# Mutating a minibinder against an MmcB-related protein

The target is a DNA repair protein MmcB-related protein from an Alphaproteobacteria bacterium.

Target sequence: MLASSAIPDARALARGAGRLLADHGFACLGEFRLGNGRRADLAGIDERGRVVIVEIKCSLADYRADRKWPDYLGYCDLFYFAVGAGFPRRELEAAAARPDLSGLIVADGFGGAILRAAAERPLAPARRRALLVRFARTAASRLDLRADPRL

Starting binder sequence: GLEEYEKRFAKVLNQAAVNLFKYQDDAEKFKKLFEEKMKEMEEILEEGGKELGVTPEELFALFSEELREFALSFFEEVEKYFEEKEKEAQ

The two are predicted to dock like this:
């Protein structure tokens, strides 16, 4: 028996956050690789071409060990942390979490809620175009592999 | 049908989880809100049970295994939360 709180694992948090974002008009991909080589836990695009990135933090240790999450800020219009109900709230209100920029999602395996809206910081047009093209090519490739696994 | 009651139950459960996160430093407020959400969940099970001809307990058992496991794990976490808050008040 693992001593897990009601903090869902990363797959459950991604599923709940993705469902929440779908309700907000975003089509999402998990494990989305950016042009700089970094891999976002969840990325989405909406009908206006806005890009959202969600970084999932399953535990305080995960959060505190991550010094690279600010690298995503230049690759999205909206940035969110997604956590489970048991995550220490004060850590995400502290200056290190940049609550002036980052949003906050509390999720479970069935959905979630936005508790703090991300500050919208529009991408430069060239960066937006590159991200949307990469998103579309990633999605198309994953659909092709499902229809023709080649393995 | 069953699917509608399952969705309503899951939504109320999610709201309770959000309240734990929001009010984790105010145990009295969370307790009040949690009791309200528990009552809402009980009402959903009672209403669905009457409609579907089963007991509230039987209706809950008909929900997906994933939802049942999450609900029971969450209730256990809330119990531990209150135990910890009582120890801190001592």
């Amino acid at each position: 028996m693992l001593a897990s709180s009601a903090i869902p694992d990363a797959r459950a948090l991604a599923r709940g956050a993705g469902r929440l974002l779908a309700d907000h008009g975003f089509a999402c991909l998990g494990e989305f690789r950016l042009g700089n080589g970094r891999r976002a836990d969840l990325a989405g695009i909406d009908e206006r071409g806005r890009v959202v990135i969600v970084e999932i933090k399953c535990s305080l240790a995960d959060y505190r060990a991550d010094r690279k999450w600010p690298d995503y800020l230049g690759y999205c219009d909206l940035f969110y942390f997604a956590v489970g109900a048991g995550f220490p709230r004060r850590e995400l209100e502290a200056a290190a979490a940049r609550p002036d920029l980052s949003g906050l999602i509390v999720a479970d395996g069935f959905g979630g809620a936005i508790l703090r809206a991300a500050a919208e910081r529009p991408l430069a047009p060239a960066r937006r175009r590159a991200l949307l093209v990469r998103f579309a090519r990633t999605a198309a490739s994953r659909l092709d592999l499902r229809a023709d696994p080649r393995l | 049908g069953l699917e509608e009651y399952e969705k309503r139950f899951a939504k109320v459960l999610n709201q309770a989880a959000v309240n734990l996160f929001k009010y984790q430093d105010d145990a009295e407020k969370f307790k009040k809100l949690f009791e309200e959400k528990m009552k809402e969940m009980e009402e959903i099970l009672e209403e669905g049970g009457k409609e579907l001809g089963v007991t509230p307990e039987e209706l809950f058992a008909l929900f997906s295994e994933e939802l049942r496991e999450f609900a029971l794990s969450f209730f256990e976490e809330v119990e531990k939360y209150f135990e910890e808050k009582e120890k801190e008040a001592q």

All structures and binding outcomes here are computed predictions, not measurements.

## Step 1: L20I+F21M

Is the L20I+F21M variant a predicted improvement or a regression over the starting sequence? A large regression. In the binder's first helix, Leu20 rests on target Ala85, while Phe21 nestles among target Val83, Ala85, Phe87, Arg89, Leu104, Val106 and Leu115. The variant has no reliable pose. Flexible methionine may fill this mostly hydrophobic pocket less well than a ring, though either mutation could be responsible.

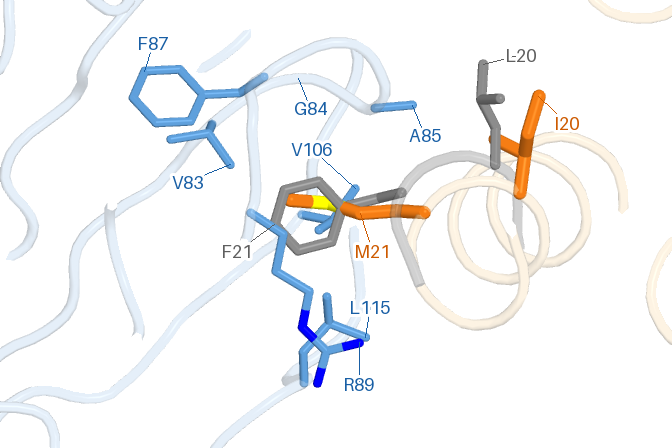
L20I+F21M near target Val83, Ala85, Phe87 and Val106, with old side chains gray, new ones orange and target residues blue. Each close-up shows one of several predicted models, with close polar atoms joined by dashes; a bond that most other predictions lack is treated as absent in the text.

## Step 2: F21W

Does F21W reduce the binder's predicted affinity? Yes, sharply. Tryptophan keeps position 21 aromatic, yet the binder can no longer be placed with confidence. The pocket that holds phenylalanine probably cannot accommodate the larger double ring, so the starting sequence stays.

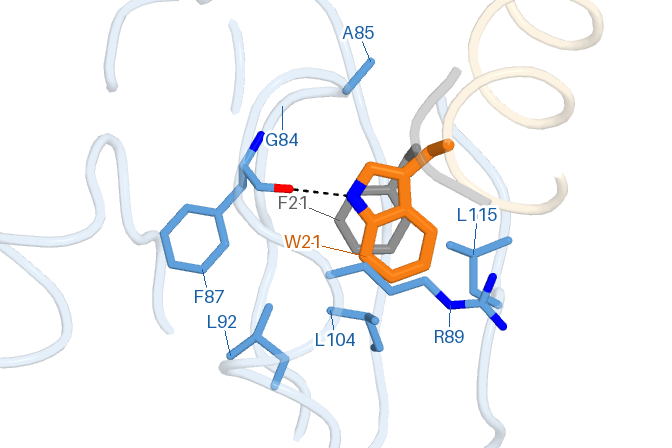
F21W beside target Phe87, Leu92, Leu104 and Leu115.

## Step 3: K22Q+Q24M

With K22Q+Q24M, is the binder expected to become less sticky? Yes, much less. Binder Lys22 hydrogen-bonds through its backbone to target Arg89 and leans on Leu115. In the binder loop that follows, Gln24 hydrogen-bonds to the backbone of target Phe87 and Arg89. Methionine cannot replace that amide, which may explain the uncertain pose, although K22Q could contribute.

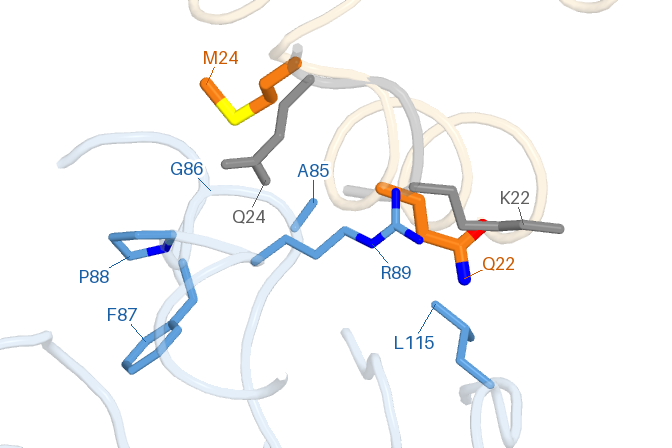
K22Q+Q24M laid onto the parent's pose, near target Phe87, Pro88, Arg89 and Leu115.

## Step 4: Q24E+L67I

What is the predicted binding outcome of Q24E+L67I? A reduction, with no dependable pose. Glutamate has glutamine's shape but cannot donate a hydrogen bond to the target's backbone. Isoleucine changes the branching at position 67, where the binder's fourth helix meets target Phe110. Either could hurt, and neither is kept.

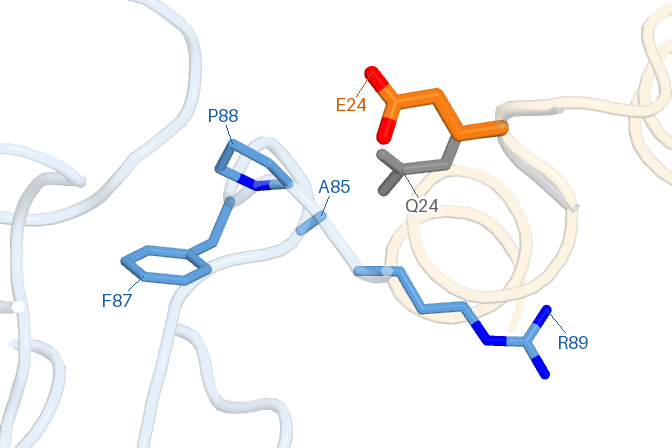
Q24E laid onto the parent's pose, beside target Ala85, Phe87, Pro88 and Arg89.

## Step 5: E77Y

Is modelled binding tighter, looser or the same with E77Y? Much tighter. Glu77, on the binder's fourth helix, touches target Ala6. Tyrosine keeps that contact and also reaches Gly86 in another target loop. A broad ring plausibly covers these small, uncharged residues better than a carboxylate does. This variant becomes the parent sequence.

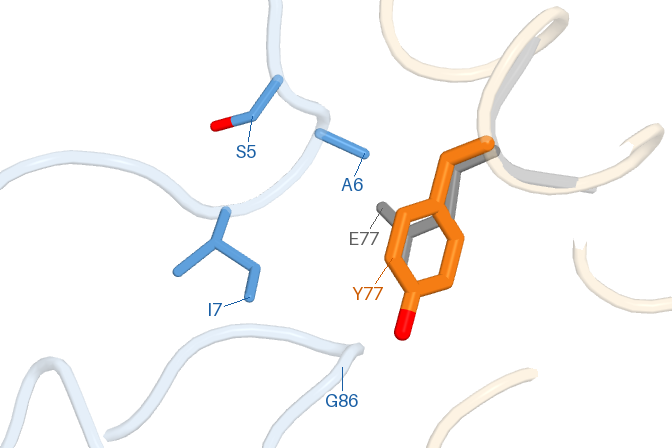
E77Y among target Ser5, Ala6, Ile7 and Gly86.

## Step 6: K22R+Y77F

Is K22R+Y77F a predicted improvement or a regression over the parent sequence? Neither; it performs on par. Binder Arg22 makes the same contacts as lysine, and Phe77 stays against target Gly86 but leaves Ala6. Binder Gln24 trades packing on target Pro88 and Arg89 for a hydrogen bond to the Ala85 backbone. Unless the mutations offset each other, the tyrosine hydroxyl seems dispensable. The parent sequence is unchanged.

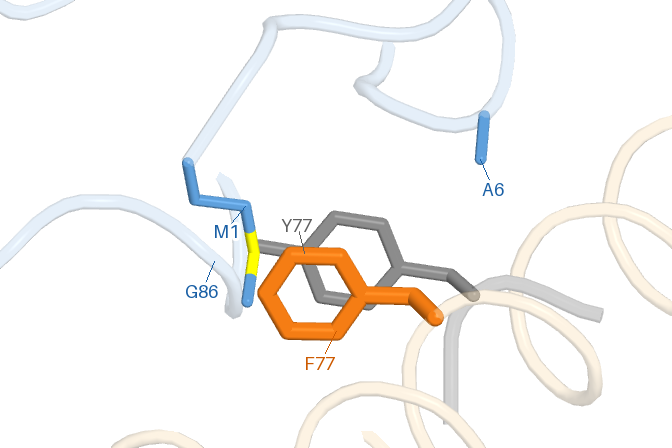
Y77F near target Met1, Ala6 and Gly86.

## Step 7: K22E+L67V

Does K22E+L67V lower the computed affinity? Yes, it falls. Binder Glu22 still meets target Arg89 and Leu115, and Val67 still touches target Phe110, so the contacts do not explain the loss. The charge reversal or valine's smaller surface and weaker helix preference could be involved. Both mutations are dropped.

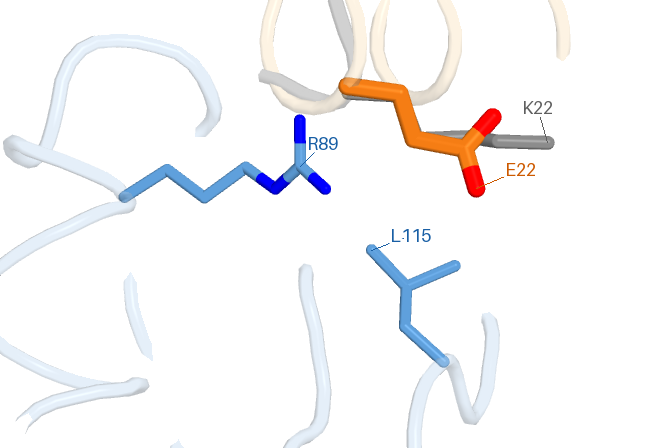
K22E beside target Arg89 and Leu115.

## Step 8: Q24L+Y77F

With Q24L+Y77F, is the binder predicted to be less sticky? Yes, far less, and its placement becomes uncertain. Since Y77F was tolerated alongside K22R, suspicion falls on binder Leu24, whose side chain cannot hydrogen-bond to the backbone of target Phe87 and Arg89. The parent sequence stands.

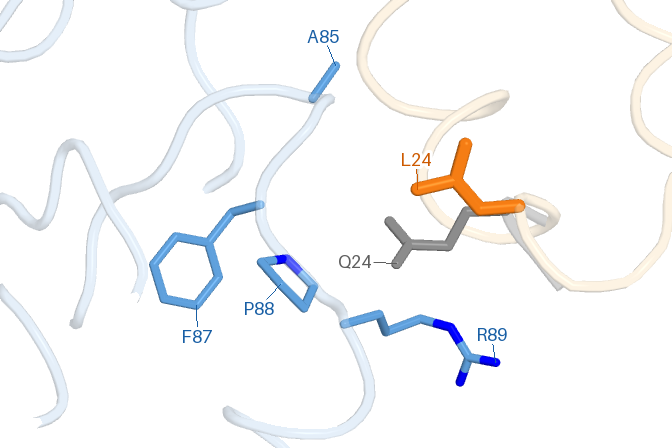
Q24L laid onto the parent's pose, near target Ala85, Phe87, Pro88 and Arg89.

## Step 9: F21I+E65M

What does F21I+E65M do to predicted binding? It greatly reduces it, leaving no trustworthy pose. Glu65, on the binder's fourth helix, has no lasting contact with the target, so F21I is the likelier cause. Short, branched isoleucine probably cannot reach across the pocket lined by target Val83, Leu92 and Leu104 as the ring does. Neither mutation is kept.

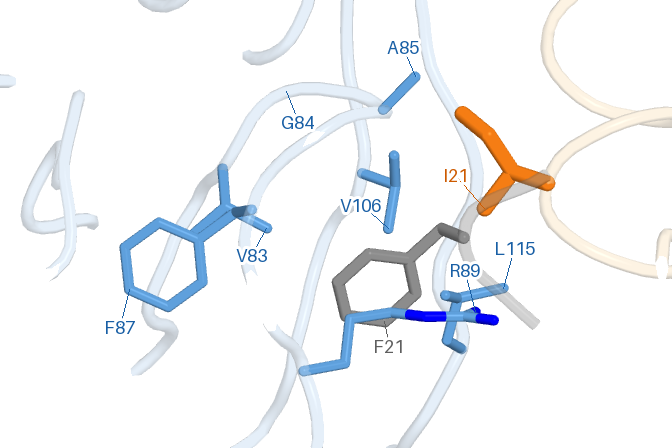
F21I among target Val83, Phe87, Val106 and Leu115.

## Step 10: N14L+F70N

Should N14L+F70N give tighter, looser or the same binding? Much tighter, by prediction. On the binder's first helix, Asn14 hydrogen-bonds to target Asp108; leucine gives up that bond but extends its packing to Gly111 and Gly112. On the fourth helix, Phe70 lies against target Asp108 and Phe110; asparagine instead hydrogen-bonds to Asp108 and the Gly109 backbone.

The aspartate thus keeps a polar partner while leucine covers the glycines. That exchange may explain the gain, though the credit cannot be divided. Both mutations enter the parent sequence.

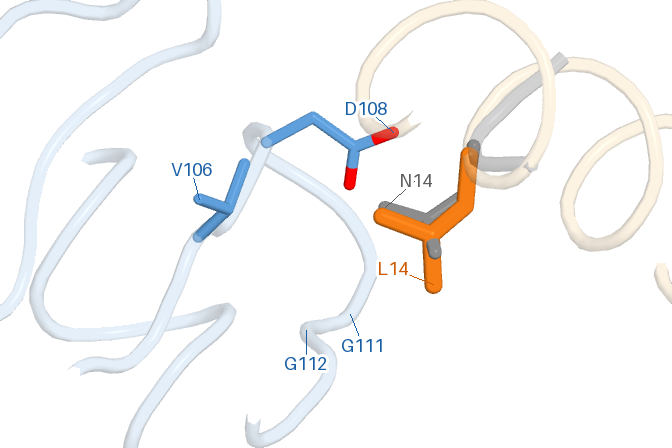
N14L beside target Val106, Asp108, Gly111 and Gly112.

## Step 11: L20F+F21N

Is L20F+F21N an improvement or a regression in modelled binding? A large regression. Binder Phe20 adds contact with target Gly86, and Asn21 hydrogen-bonds to the backbone of target Ala85 and Phe87. But position 21 loses its packing on target Val83, Phe87, Leu92, Leu104 and Leu115, and binder Gln24 lets go of Arg89. The new bonds apparently cannot pay for a half-empty hydrophobic pocket, and the variant is set aside.

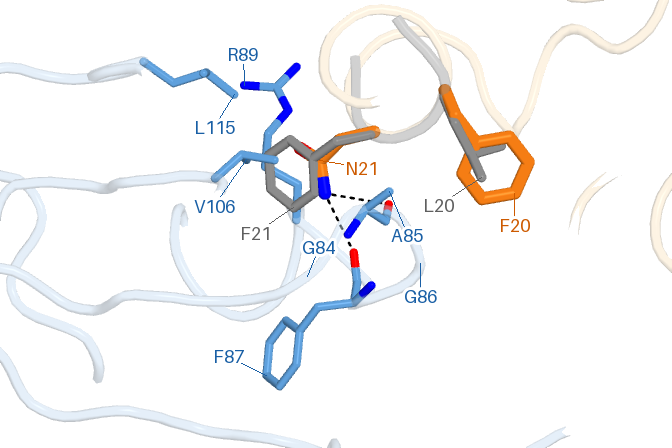
L20F+F21N near target Ala85, Gly86, Phe87 and Arg89.

## Step 12: L14V+E66G

Does L14V+E66G reduce the expected affinity? Yes, it does. The shorter binder Val14 no longer reaches target Gly111. On the fourth helix, Glu66 forms salt bridges with target Arg15 and Arg19 and packs against Phe110; glycine loses the bridges, only grazes the ring and may loosen the helix. Both losses could matter, so Leu14 and Glu66 stay.

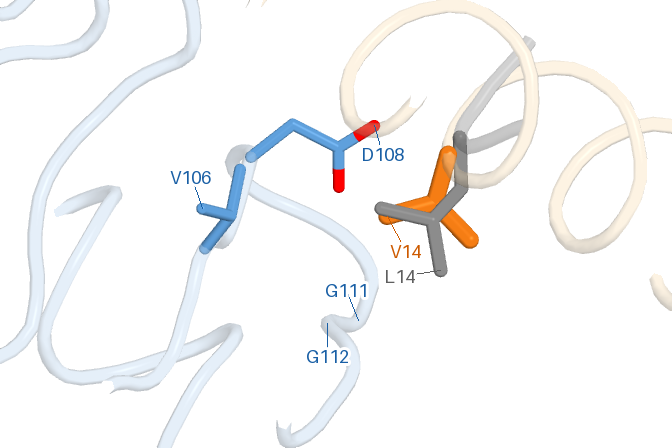
L14V near target Val106, Asp108, Gly111 and Gly112.

## Step 13: A17K+L67Y

With A17K+L67Y, does the modelled binder become less sticky? No, it becomes stickier. Ala17, on the binder's first helix, only brushes target Ala85. Lysine packs there, forms a salt bridge with target Asp108 and hydrogen-bonds to Ser5. Binder Tyr67 takes over leucine's contact with target Phe110.

Nearby, binder Asn70 switches from target Asp108 to Ser5, binder Ser73 bonds to target Ser4, and binder Tyr77 leaves Gly86. This polar network is a plausible source of the gain, but the new ring may also help. The pair joins the parent sequence.

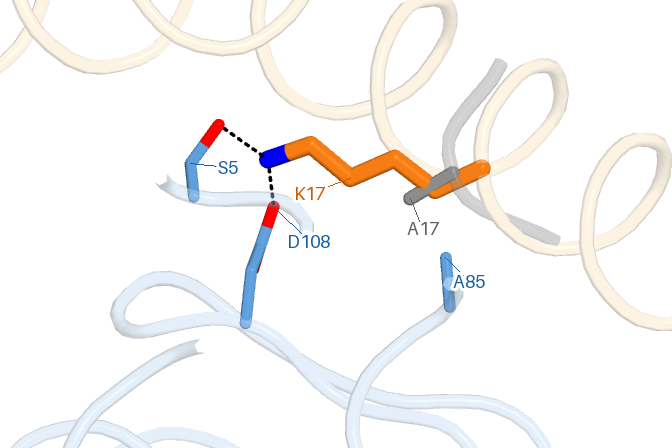
A17K among target Ser5, Ala85 and Asp108.

## Step 14: E66I+Y67Q

What is the computed binding outcome of E66I+Y67Q? A large reduction. Both new binder residues still touch target Phe110, but isoleucine cannot form the salt bridge to Arg15, and glutamine offers no ring. Binder Lys17 also loses target Ser5, while Asn70 returns to Asp108. Losing the charge pair and disturbing the polar network may both count, and the mutations are discarded.

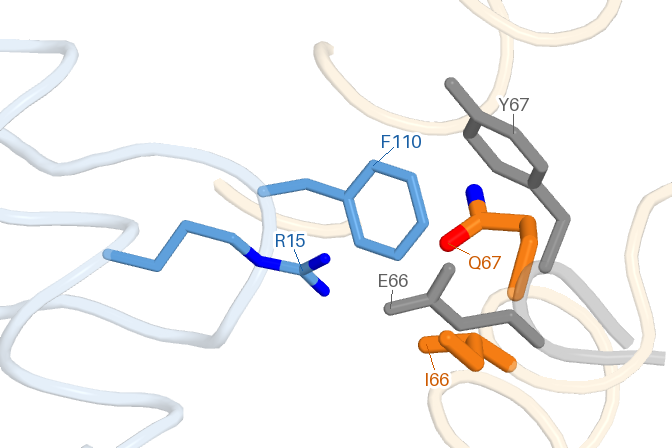
E66I+Y67Q beside target Arg15 and Phe110.

## Step 15: Y77R

Does Y77R make predicted binding tighter, looser or the same? Looser. Binder Tyr77 now packs on target Ala6 and Ile7, whereas arginine merely skims Gly86. Binder Lys17 and Asn70 also lose hydrogen bonds to target Ser5. With both glutamate and arginine faring worse than tyrosine, this spot seems to prefer a ring to either charge. Tyr77 stays.

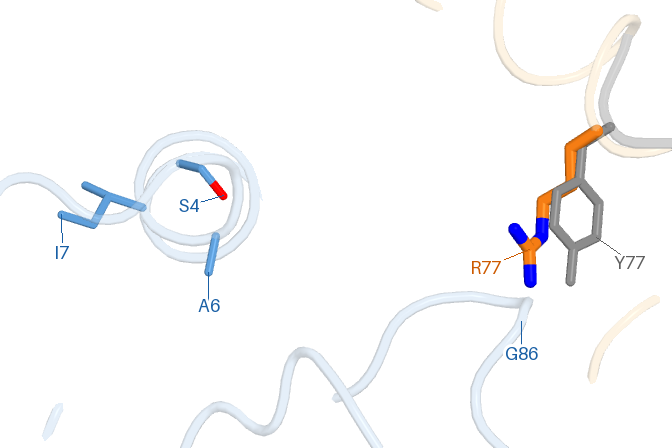
Y77R near target Ser4, Ala6, Ile7 and Gly86.

## Step 16: Q24L

Is Q24L alone a predicted improvement or a regression over the parent sequence? A large regression. Binder Gln24 bonds to the backbone of target Phe87 and Arg89, while leucine makes no stable contact. Binder Phe21 also slips from target Leu92, and Lys17 from Ser5. The mutation is harmful by itself, which suggests that the amide helps seat the neighboring helix. Gln24 is retained.

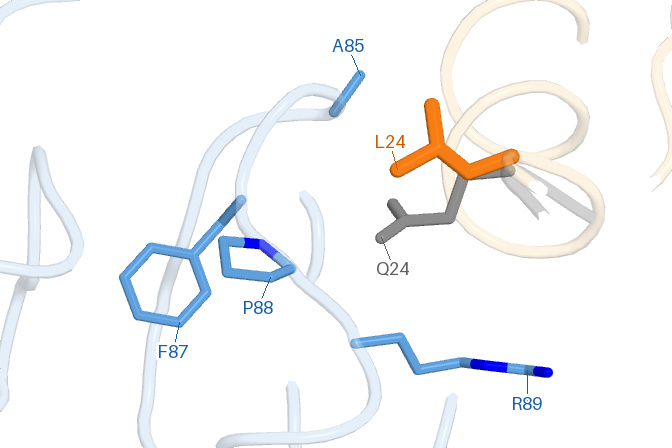
Q24L beside target Ala85, Phe87, Pro88 and Arg89.

## Step 17: A10P+N70A

Does A10P+N70A reduce the predicted affinity? Yes, it drops. Binder Ala10 touches target Phe110; proline loses that contact and may distort the first helix. Binder Ala70 still meets Phe110 but lacks asparagine's hydrogen bonds to target Ser5, and the bonds from binder Lys17 to Ser5 and Ser73 to Ser4 also disappear. Either mutation could be at fault, and neither is kept.

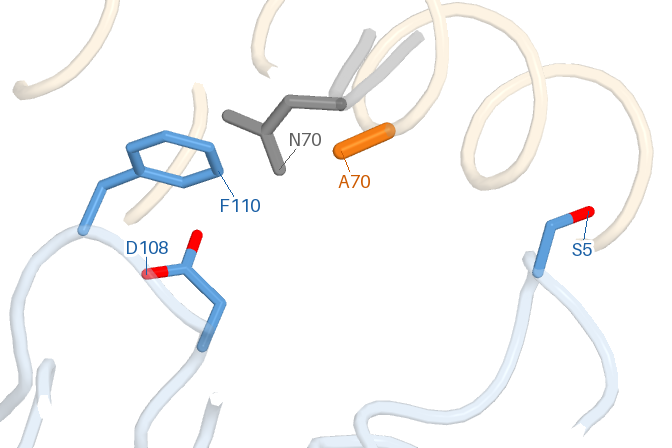
N70A near target Ser5, Asp108 and Phe110.

## The resulting design

The best design overall comes from step 13 and carries N14L+A17K+L67Y+F70N+E77Y. It is predicted to bind far better than the starting sequence, with a confidently modelled interface.

Final binder sequence: GLEEYEKRFAKVLLQAKVNLFKYQDDAEKFKKLFEEKMKEMEEILEEGGKELGVTPEELFALFSEEYRENALSFFEYVEKYFEEKEKEAQ

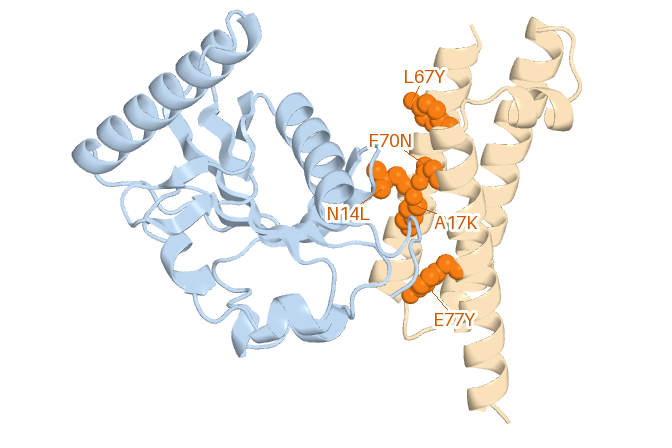
The final complex, with the target pale blue, the binder pale orange and side chains that differ from the start as orange spheres.

## What this target wants

The predictions favor phenylalanine at binder position 21, filling the pocket around target Val83, Phe87, Leu104 and Val106, and glutamine at 24, bonding to the adjacent target backbone. Every variant that replaces either one fares worse, and F21W and Q24L each do so alone.

They also favor an aromatic ring at binder position 77, by target Ala6 and Ile7. Paired mutations give less certain support to leucine at 14 over target Gly111 and Gly112, lysine at 17 against Asp108, asparagine at 70 beside Ser5, glutamate at 66 facing Arg15, and tyrosine at 67 on Phe110. Binder position 22 appears to accept lysine or arginine.

The changes to avoid, by these predictions, are resizing the ring at 21, removing the amide at 24 and putting a charge at 77. Variants that lose the salt bridge at 66, put proline in the first helix or break the hydrogen bonds around target Ser5 are also disfavored.